Interviewer: A phenylalanine on a target loop, ringed by binder side chains, stands out at this site. The target is a DUF4911 domain-containing protein from Desulfurobacteriaceae, and the binder is a nanobody.

Target sequence: MKKAIMKGRNLLCKVDVKDIAFLNAIFEWYHEVATVRTKDRKEGLIELWIAPTFYEDALKAIDYLKSGGFVKKFEIVKEVGDDWHKE

Starting nanobody: QVQLVESGGGMVQPGGSLRLSCAASGFTFSSYDMSWVRRAPGKGPEWVSYIFSGGGRTLYADSVKGRFTISRDNAKNTLYLQMNSLKPEDTALYYCARIAFLRPGENYWGQGTQVTVSS

Here is the predicted structure of the unmutated complex.
């Protein structure tokens, strides 16, 4: 079975500002899965740049970060990449 | 087979100290990130501290920075939380947690140890 060339998935997310440093540290450790990019620190907006084969794992990790109490909120606002939603 | 057994909780006056221990067995302790998570009465879980499997890097919630110290002894398969300058708001059930965010089925919590801070 050949591996298709899969695009990475980029999610715009809203988080609590206080959790950004924690999330950066976690994904720096797990950098092969996703990279966190801060888009607007004051509004708690980050992008999660998810590597091609890890999309479902990243979604499960977000669920566990929330349910385990590691972050106060982690909202997926929209997927970025095929949408050019900029002001 | 995975076991996490917390101990060291108890009652203490404000300003006091406690040291929590978590004895781990049934897995390669040194390969996992570990965390202390607490649950106060009527509240959801709140992470307290986090220690990475390699390098000894540690993270703390703002509410405990400067007062709590997480450490691990991989030779003894034991996780520690030194809690100093305790406050009534630190009252909670404290859980030792084995963390694998990307493999949720490999996350495990112990039974918890109660910490009560009151006059």
């Amino acid at each position: 079975m050949k591996k298709a060339i899969m695009k990475g998935r980029n999610l715009l997310c809203k988080v609590d500002v206080k959790d950004i440093a924690f999330l950066n540290a976690i994904f720096e450790w797990y950098h092969e899965v996703a990279t966190v990019r801060t888009k607007d620190r004051k509004e708690g907006l980050i992008e999660l740049w998810i590597a091609p084969t890890f999309y479902e794992d990243a979604l499960k990790a977000i669920d566990y970060l929330k349910s385990g109490g590691f972050v106060k909120k982690f909202e997926i606002v929209k997927e970025v990449g095929d949408d050019w939603h900029k002001e | 087979q995975v076991q996490l057994v917390e101990s060291g909780g108890g009652m203490v006056q404000p300003g006091g100290s406690l040291r929590l221990s978590c004895a781990a067995s049934g897995f390669t302790f040194s390969s996992y990130d570990m965390s202390w998570v607490r649950r106060a009465p009527g509240k959801g879980p709140e992470w307290v501290s986090y220690i990475f499997s390699g390098g000894g890097r540690t993270l703390y919630a703002d509410s405990v920075k400067g007062r709590f110290t997480i450490s691990r002894d991989n030779a003894k398969n034991t996780l520690y939380l030194q809690m100093n300058s305790l406050k009534p708001e630190d009252t909670a059930l404290y859980y030792c947690a084995r963390i694998a965010f990307l493999r949720p089925g490999e996350n495990y919590w112990g039974q918890g140890t109660q910490v009560t801070v009151s006059s």

How do they meet?

Designer: Every structure and binding outcome here is computed, not measured. That phenylalanine is F70, touched by the binder's S35, V37, W47, Y50, I99 and F101, numbered sequentially rather than by an antibody scheme. CDR2 covers the target helix bearing F22, I26 and W29, while CDR3 reaches target Y30 and Y64. Each design builds on the best so far, the parent.

Interviewer: In CDR1, S35 rests against target F70. What does S35V do?

Designer: Predicted affinity decreases, and no reliable pose emerges. Branched valine may need more room than this spot offers.

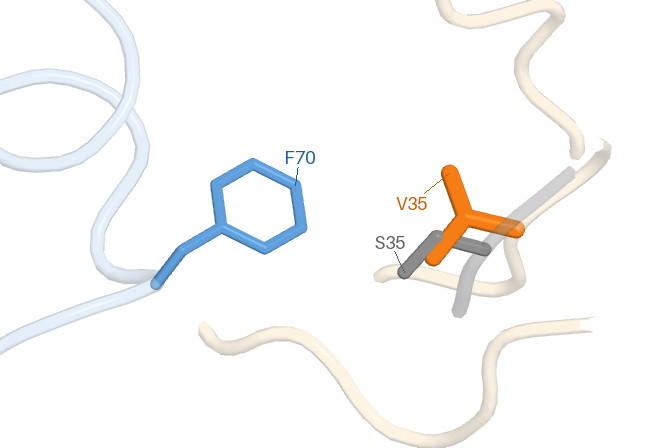
S35V beside target F70, with the old side chain gray, the new orange and target residues blue. Throughout, dashed lines are the polar contacts of just the one model drawn; the text goes by what most predictions agree on, which may be fewer bonds.

Interviewer: And L102K/N107S in CDR3? L102 touches target Y30 and V33, and N107 touches target Y64.

Designer: The pair is predicted to strengthen binding and becomes the parent. K102 keeps Y30, reaches target F54 and forms a salt bridge with target E32. S107 stays on Y64, and P104 gains target A61. Lysine plausibly supplies both packing and complementary charge, though neither change is isolated.

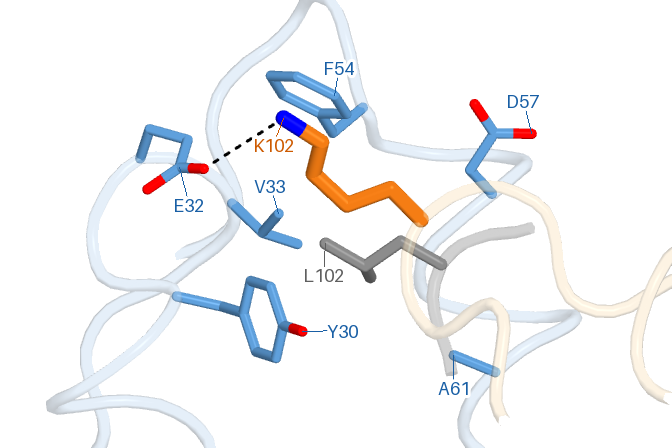
L102K among target Y30, E32, V33 and F54.

Interviewer: What about S53P/I99V? S53 in CDR2 has no stable partner, while I99 in CDR3 meets target F70.

Designer: Predicted affinity increases, so both carry forward. P53 lies against target W29, and V99 contacts target Y64 instead of F70. Proline may steady CDR2 while giving tryptophan a nonpolar surface, but either change could be responsible.

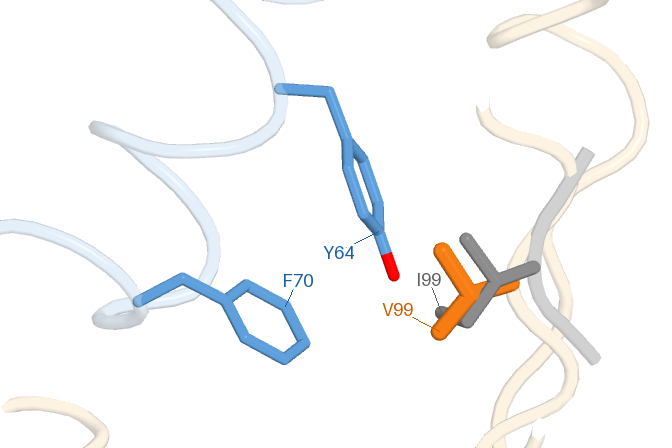
I99V with target Y64 and F70.

Interviewer: S35M/S107A replaces serines touching target F70 and Y64, respectively. What follows?

Designer: A large decrease in predicted affinity, with no dependable pose. Methionine may crowd position 35, as suspected for valine, though alanine could contribute.

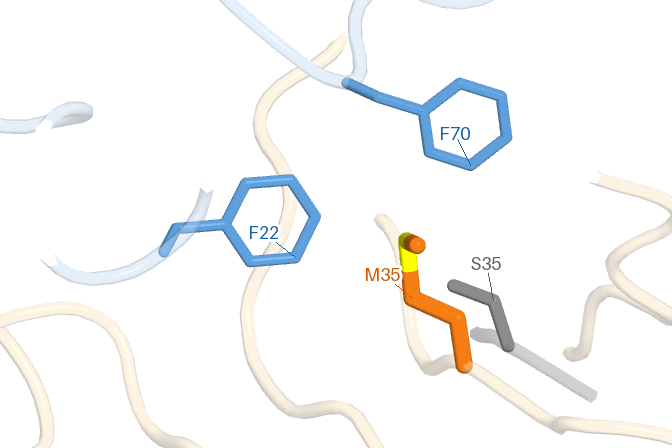
S35M near target F22 and F70.

Interviewer: D33 in CDR1 lies against target Y30 and hydrogen-bonds to it. How does D33T fare?

Designer: It is predicted to weaken binding greatly, and the nanobody's placement becomes uncertain. Threonine probably cannot reproduce the carboxylate's bond to tyrosine.

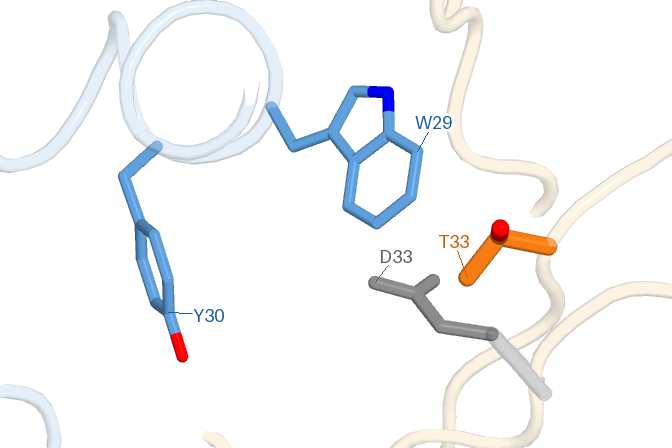
D33T with target W29 and Y30.

Interviewer: V99 leans on target Y64. What about the similarly shaped V99T?

Designer: Predicted affinity decreases. T99 keeps that contact and adds a hydrogen bond to Y64, but binder W109 loses its own. Target W29 also trades binder P53 for R57. The new hydroxyl may compete with an existing interaction.

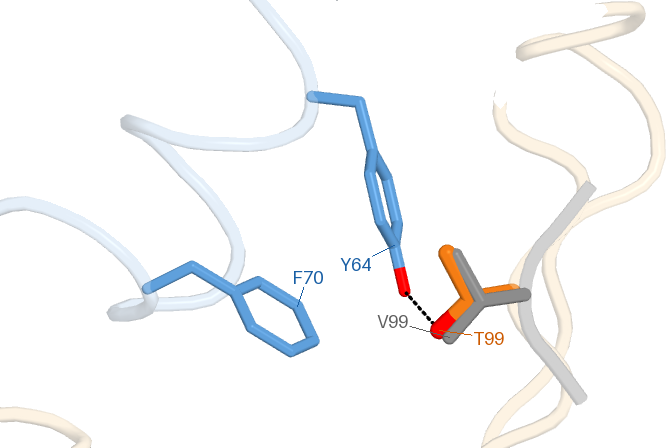
V99T beside target Y64 and F70.

Interviewer: Take K102S/S107V. K102 engages target Y30, E32, V33 and F54, and S107 touches target Y64.

Designer: Predicted affinity decreases sharply. S102 has no lasting contact. V107 still meets Y64, but two framework hydrogen bonds disappear: W109 to Y64, and the backbone bond from W47 to target G69. Losing lysine's reach and charge likely explains part of this.

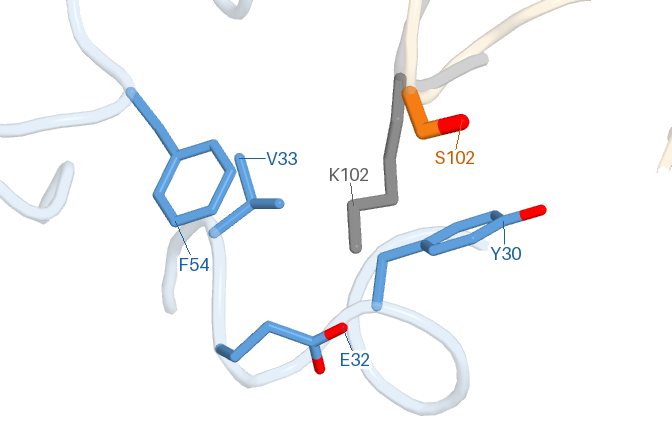
K102S among target Y30, E32, V33 and F54.

Interviewer: In the parent's CDR3, F101 sits among target I26, F27, Y30 and A61. And F101V?

Designer: That is predicted to weaken binding. V101 retains I26 and Y30 only, and binder W47 loses target G69. Valine seems too small for this hydrophobic patch.

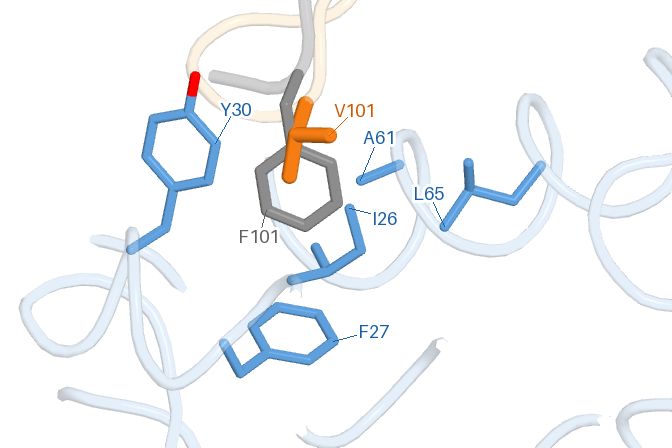
F101V among target I26, F27, Y30, A61 and L65.

Interviewer: What of K102R/S107T, changing the lysine paired with target E32 and the serine on target Y64?

Designer: Predicted affinity decreases steeply. R102 keeps the salt bridge but loses target F54, and T107 only grazes the target. Despite gains elsewhere, including V99 on target F70, binder P45 and W47 lose target G68 and G69, respectively. Preserving charge apparently isn't enough when the fit shifts.

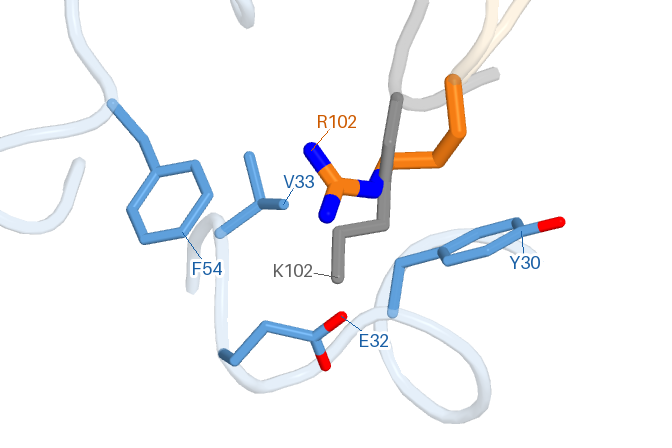
K102R with target Y30, E32, V33 and F54.

Interviewer: P53 touches target W29, and P104 in CDR3 touches target K60 and A61. What happens with P53Y/P104V?

Designer: They are predicted to weaken binding substantially. Y53 still meets W29, while V104 has no consistent partner. Either proline may be holding its loop in shape.

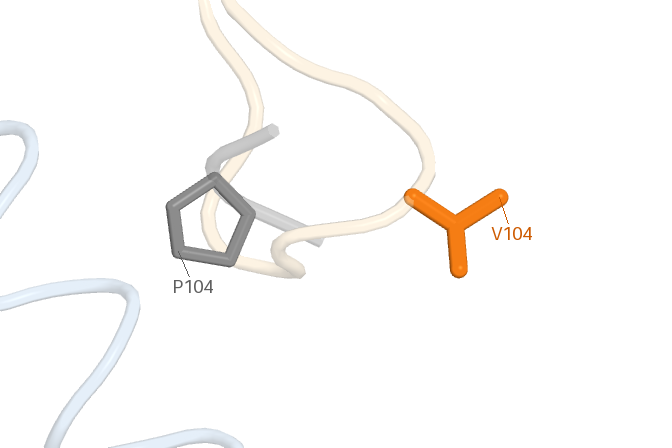
P104V, with the old binder laid onto the new pose and no target residue near enough to draw.

Interviewer: And P53V/F101D, replacing the proline on target W29 and the ring against target I26 and Y30?

Designer: Predicted affinity decreases greatly, leaving no trustworthy pose. Burying aspartate among hydrophobic residues is probably costly, although losing proline may matter too.

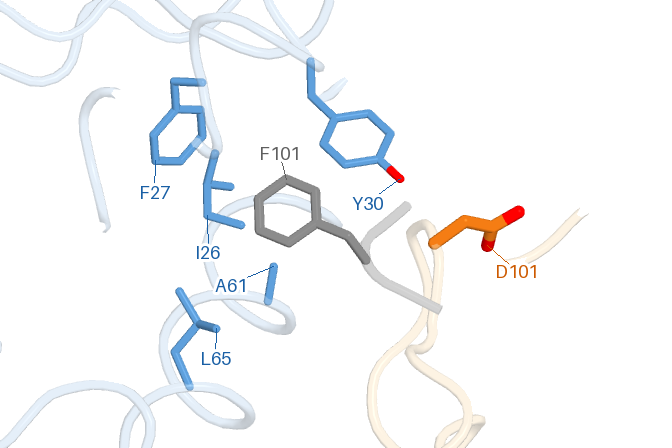
F101D laid onto the parent's pose, near target I26, F27, Y30, A61 and L65.

Interviewer: Y50 in CDR2 spans target F22, I26 and F70, and P104 meets target K60 and A61. How about Y50M/P104A?

Designer: This is predicted to weaken binding severely. The pose is unresolved, so contacts offer no explanation. Flexible methionine may substitute poorly for a broad ring, but the changes aren't separated.

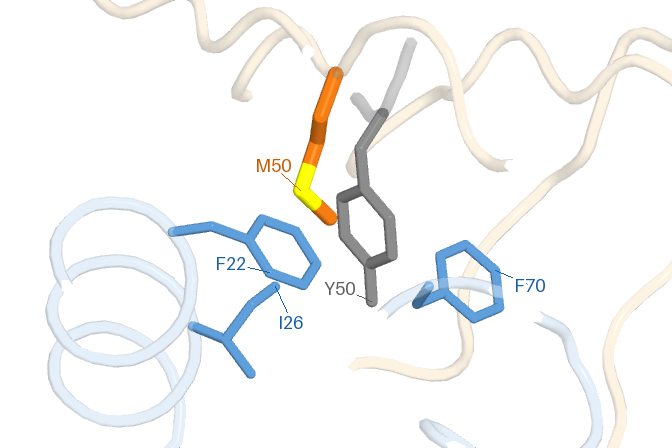
Y50M with target F22, I26 and F70.

Interviewer: F52W/P104M changes that same proline and the CDR2 ring on target I26 and W29. The result?

Designer: Predicted affinity decreases markedly, again without a convincing pose. Tryptophan could crowd the helix, or methionine could loosen CDR3.

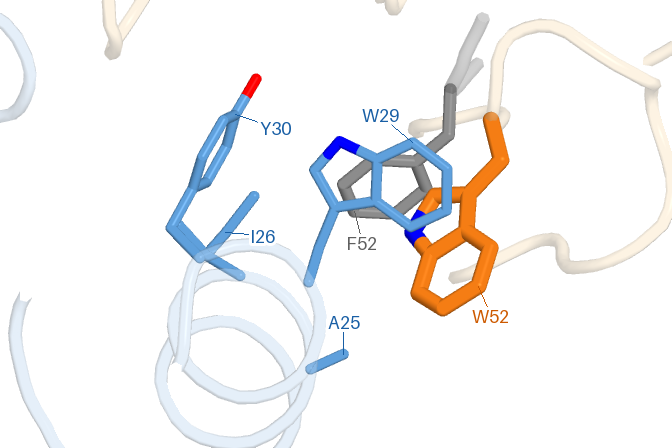
F52W near target A25, I26, W29 and Y30.

Interviewer: What does F52L alone do at that contact with target I26 and W29?

Designer: It is predicted to weaken binding greatly. L52 keeps W29 but loses I26. Binder D33 and K102 lose packing against target Y30 and F54, respectively, and W109 loses its bond to target Y64. Phenylalanine's flat ring may help seat the whole interface.

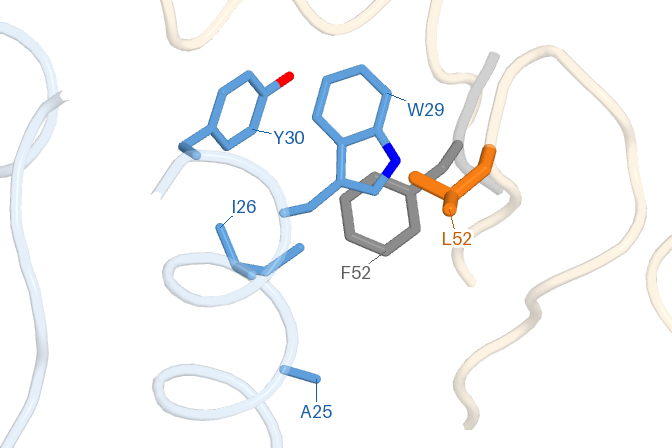
F52L near target A25, I26, W29 and Y30.

Interviewer: In CDR3, R98 just brushes target Y64, and S107 rests on it. What about R98Y/S107T?

Designer: Predicted affinity decreases sharply. Y98 makes a backbone hydrogen bond to Y64 and T107 touches it, but the W47 bond to target G69 and the W109 bond to Y64 vanish. Rearranging this area may displace the framework.

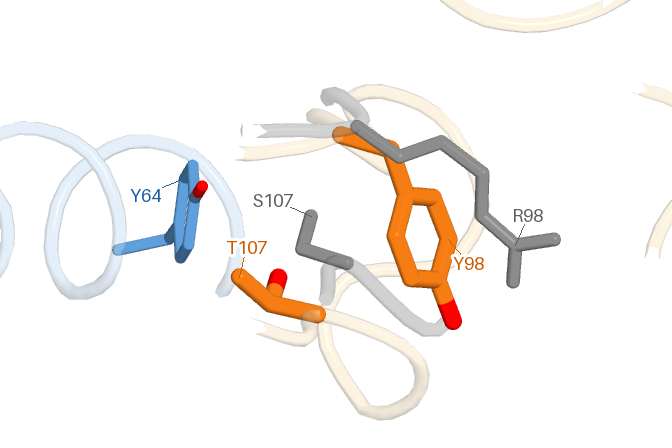
R98Y/S107T around target Y64.

Interviewer: And F101I, where the ring contacts target I26, F27, Y30 and A61?

Designer: Predicted affinity increases, making this the parent. I101 keeps I26 and Y30 and reaches target L65, while binder R57 gains target W29 and P104 gains target D57. Isoleucine may fit more comfortably than phenylalanine while filling space that valine leaves empty.

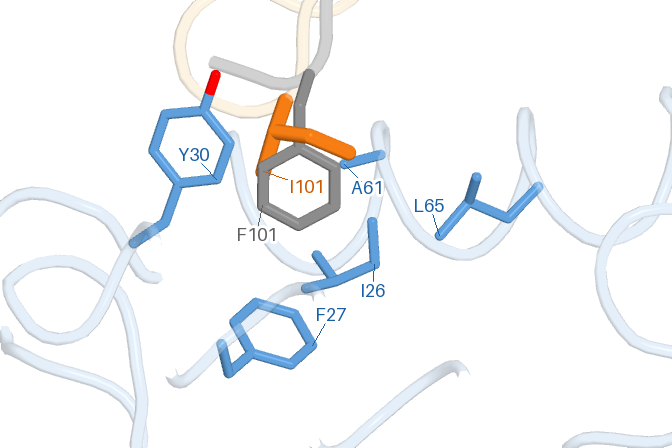
F101I among target I26, F27, Y30, A61 and L65.

Interviewer: V99I/I101V swaps two side chains, V99 on target Y64 and I101 on target I26, Y30 and L65. What happens?

Designer: The swap is predicted to weaken binding substantially. I99 adds target F70, but V101 exchanges L65 for target A61. P104 leaves target K60 and A61, and W47 loses its bond to target G69. Where the bulk sits seems to matter more than its total.

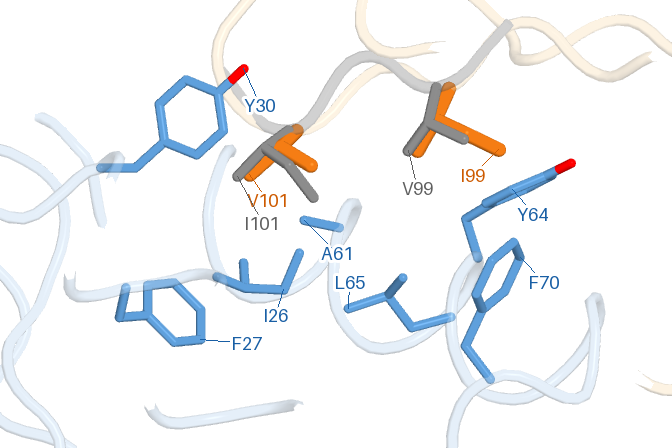
V99I/I101V with target I26, Y30, A61, Y64, L65 and F70.

Interviewer: Which design comes out best overall?

Designer: The one carrying S53P/I99V/F101I/L102K/N107S. Its predicted affinity increases greatly over the start, and its interface is modelled with confidence.

Final nanobody: QVQLVESGGGMVQPGGSLRLSCAASGFTFSSYDMSWVRRAPGKGPEWVSYIFPGGGRTLYADSVKGRFTISRDNAKNTLYLQMNSLKPEDTALYYCARVAIKRPGESYWGQGTQVTVSS

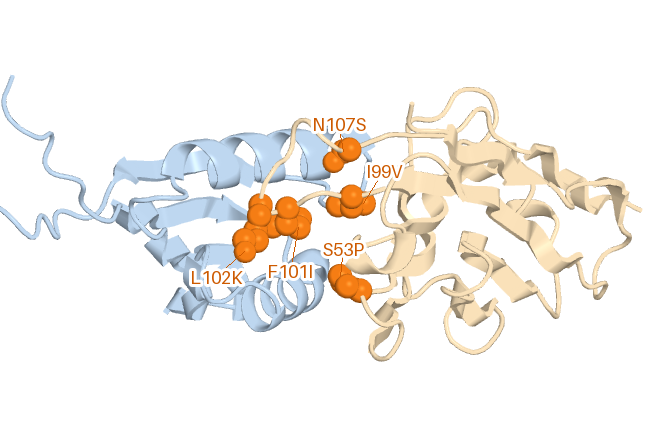
The final complex, target pale blue and binder pale orange, with side chains that differ from the start as orange spheres.

Interviewer: So what does this target want from a binder?

Designer: The predictions favor aromatic Y50 and F52, with P53 alongside, over the target's F22, I26 and W29. They favor D33 bonded to target Y30, and salt bridges from R57 and K102 to target E28 and E32. CDR3 does best with valine at 99, isoleucine at 101, proline at 104 and serine at 107, though some of these preferences rest on paired changes. Around target F70, they favor a small S35 and an undisturbed framework.

They argue against bulk at 35, a smaller or charged residue at 101, a hydroxyl at 99 and replacing F52. New contacts repeatedly fail to compensate when W47 loses its hydrogen bond to target G69, or W109 its bond to target Y64.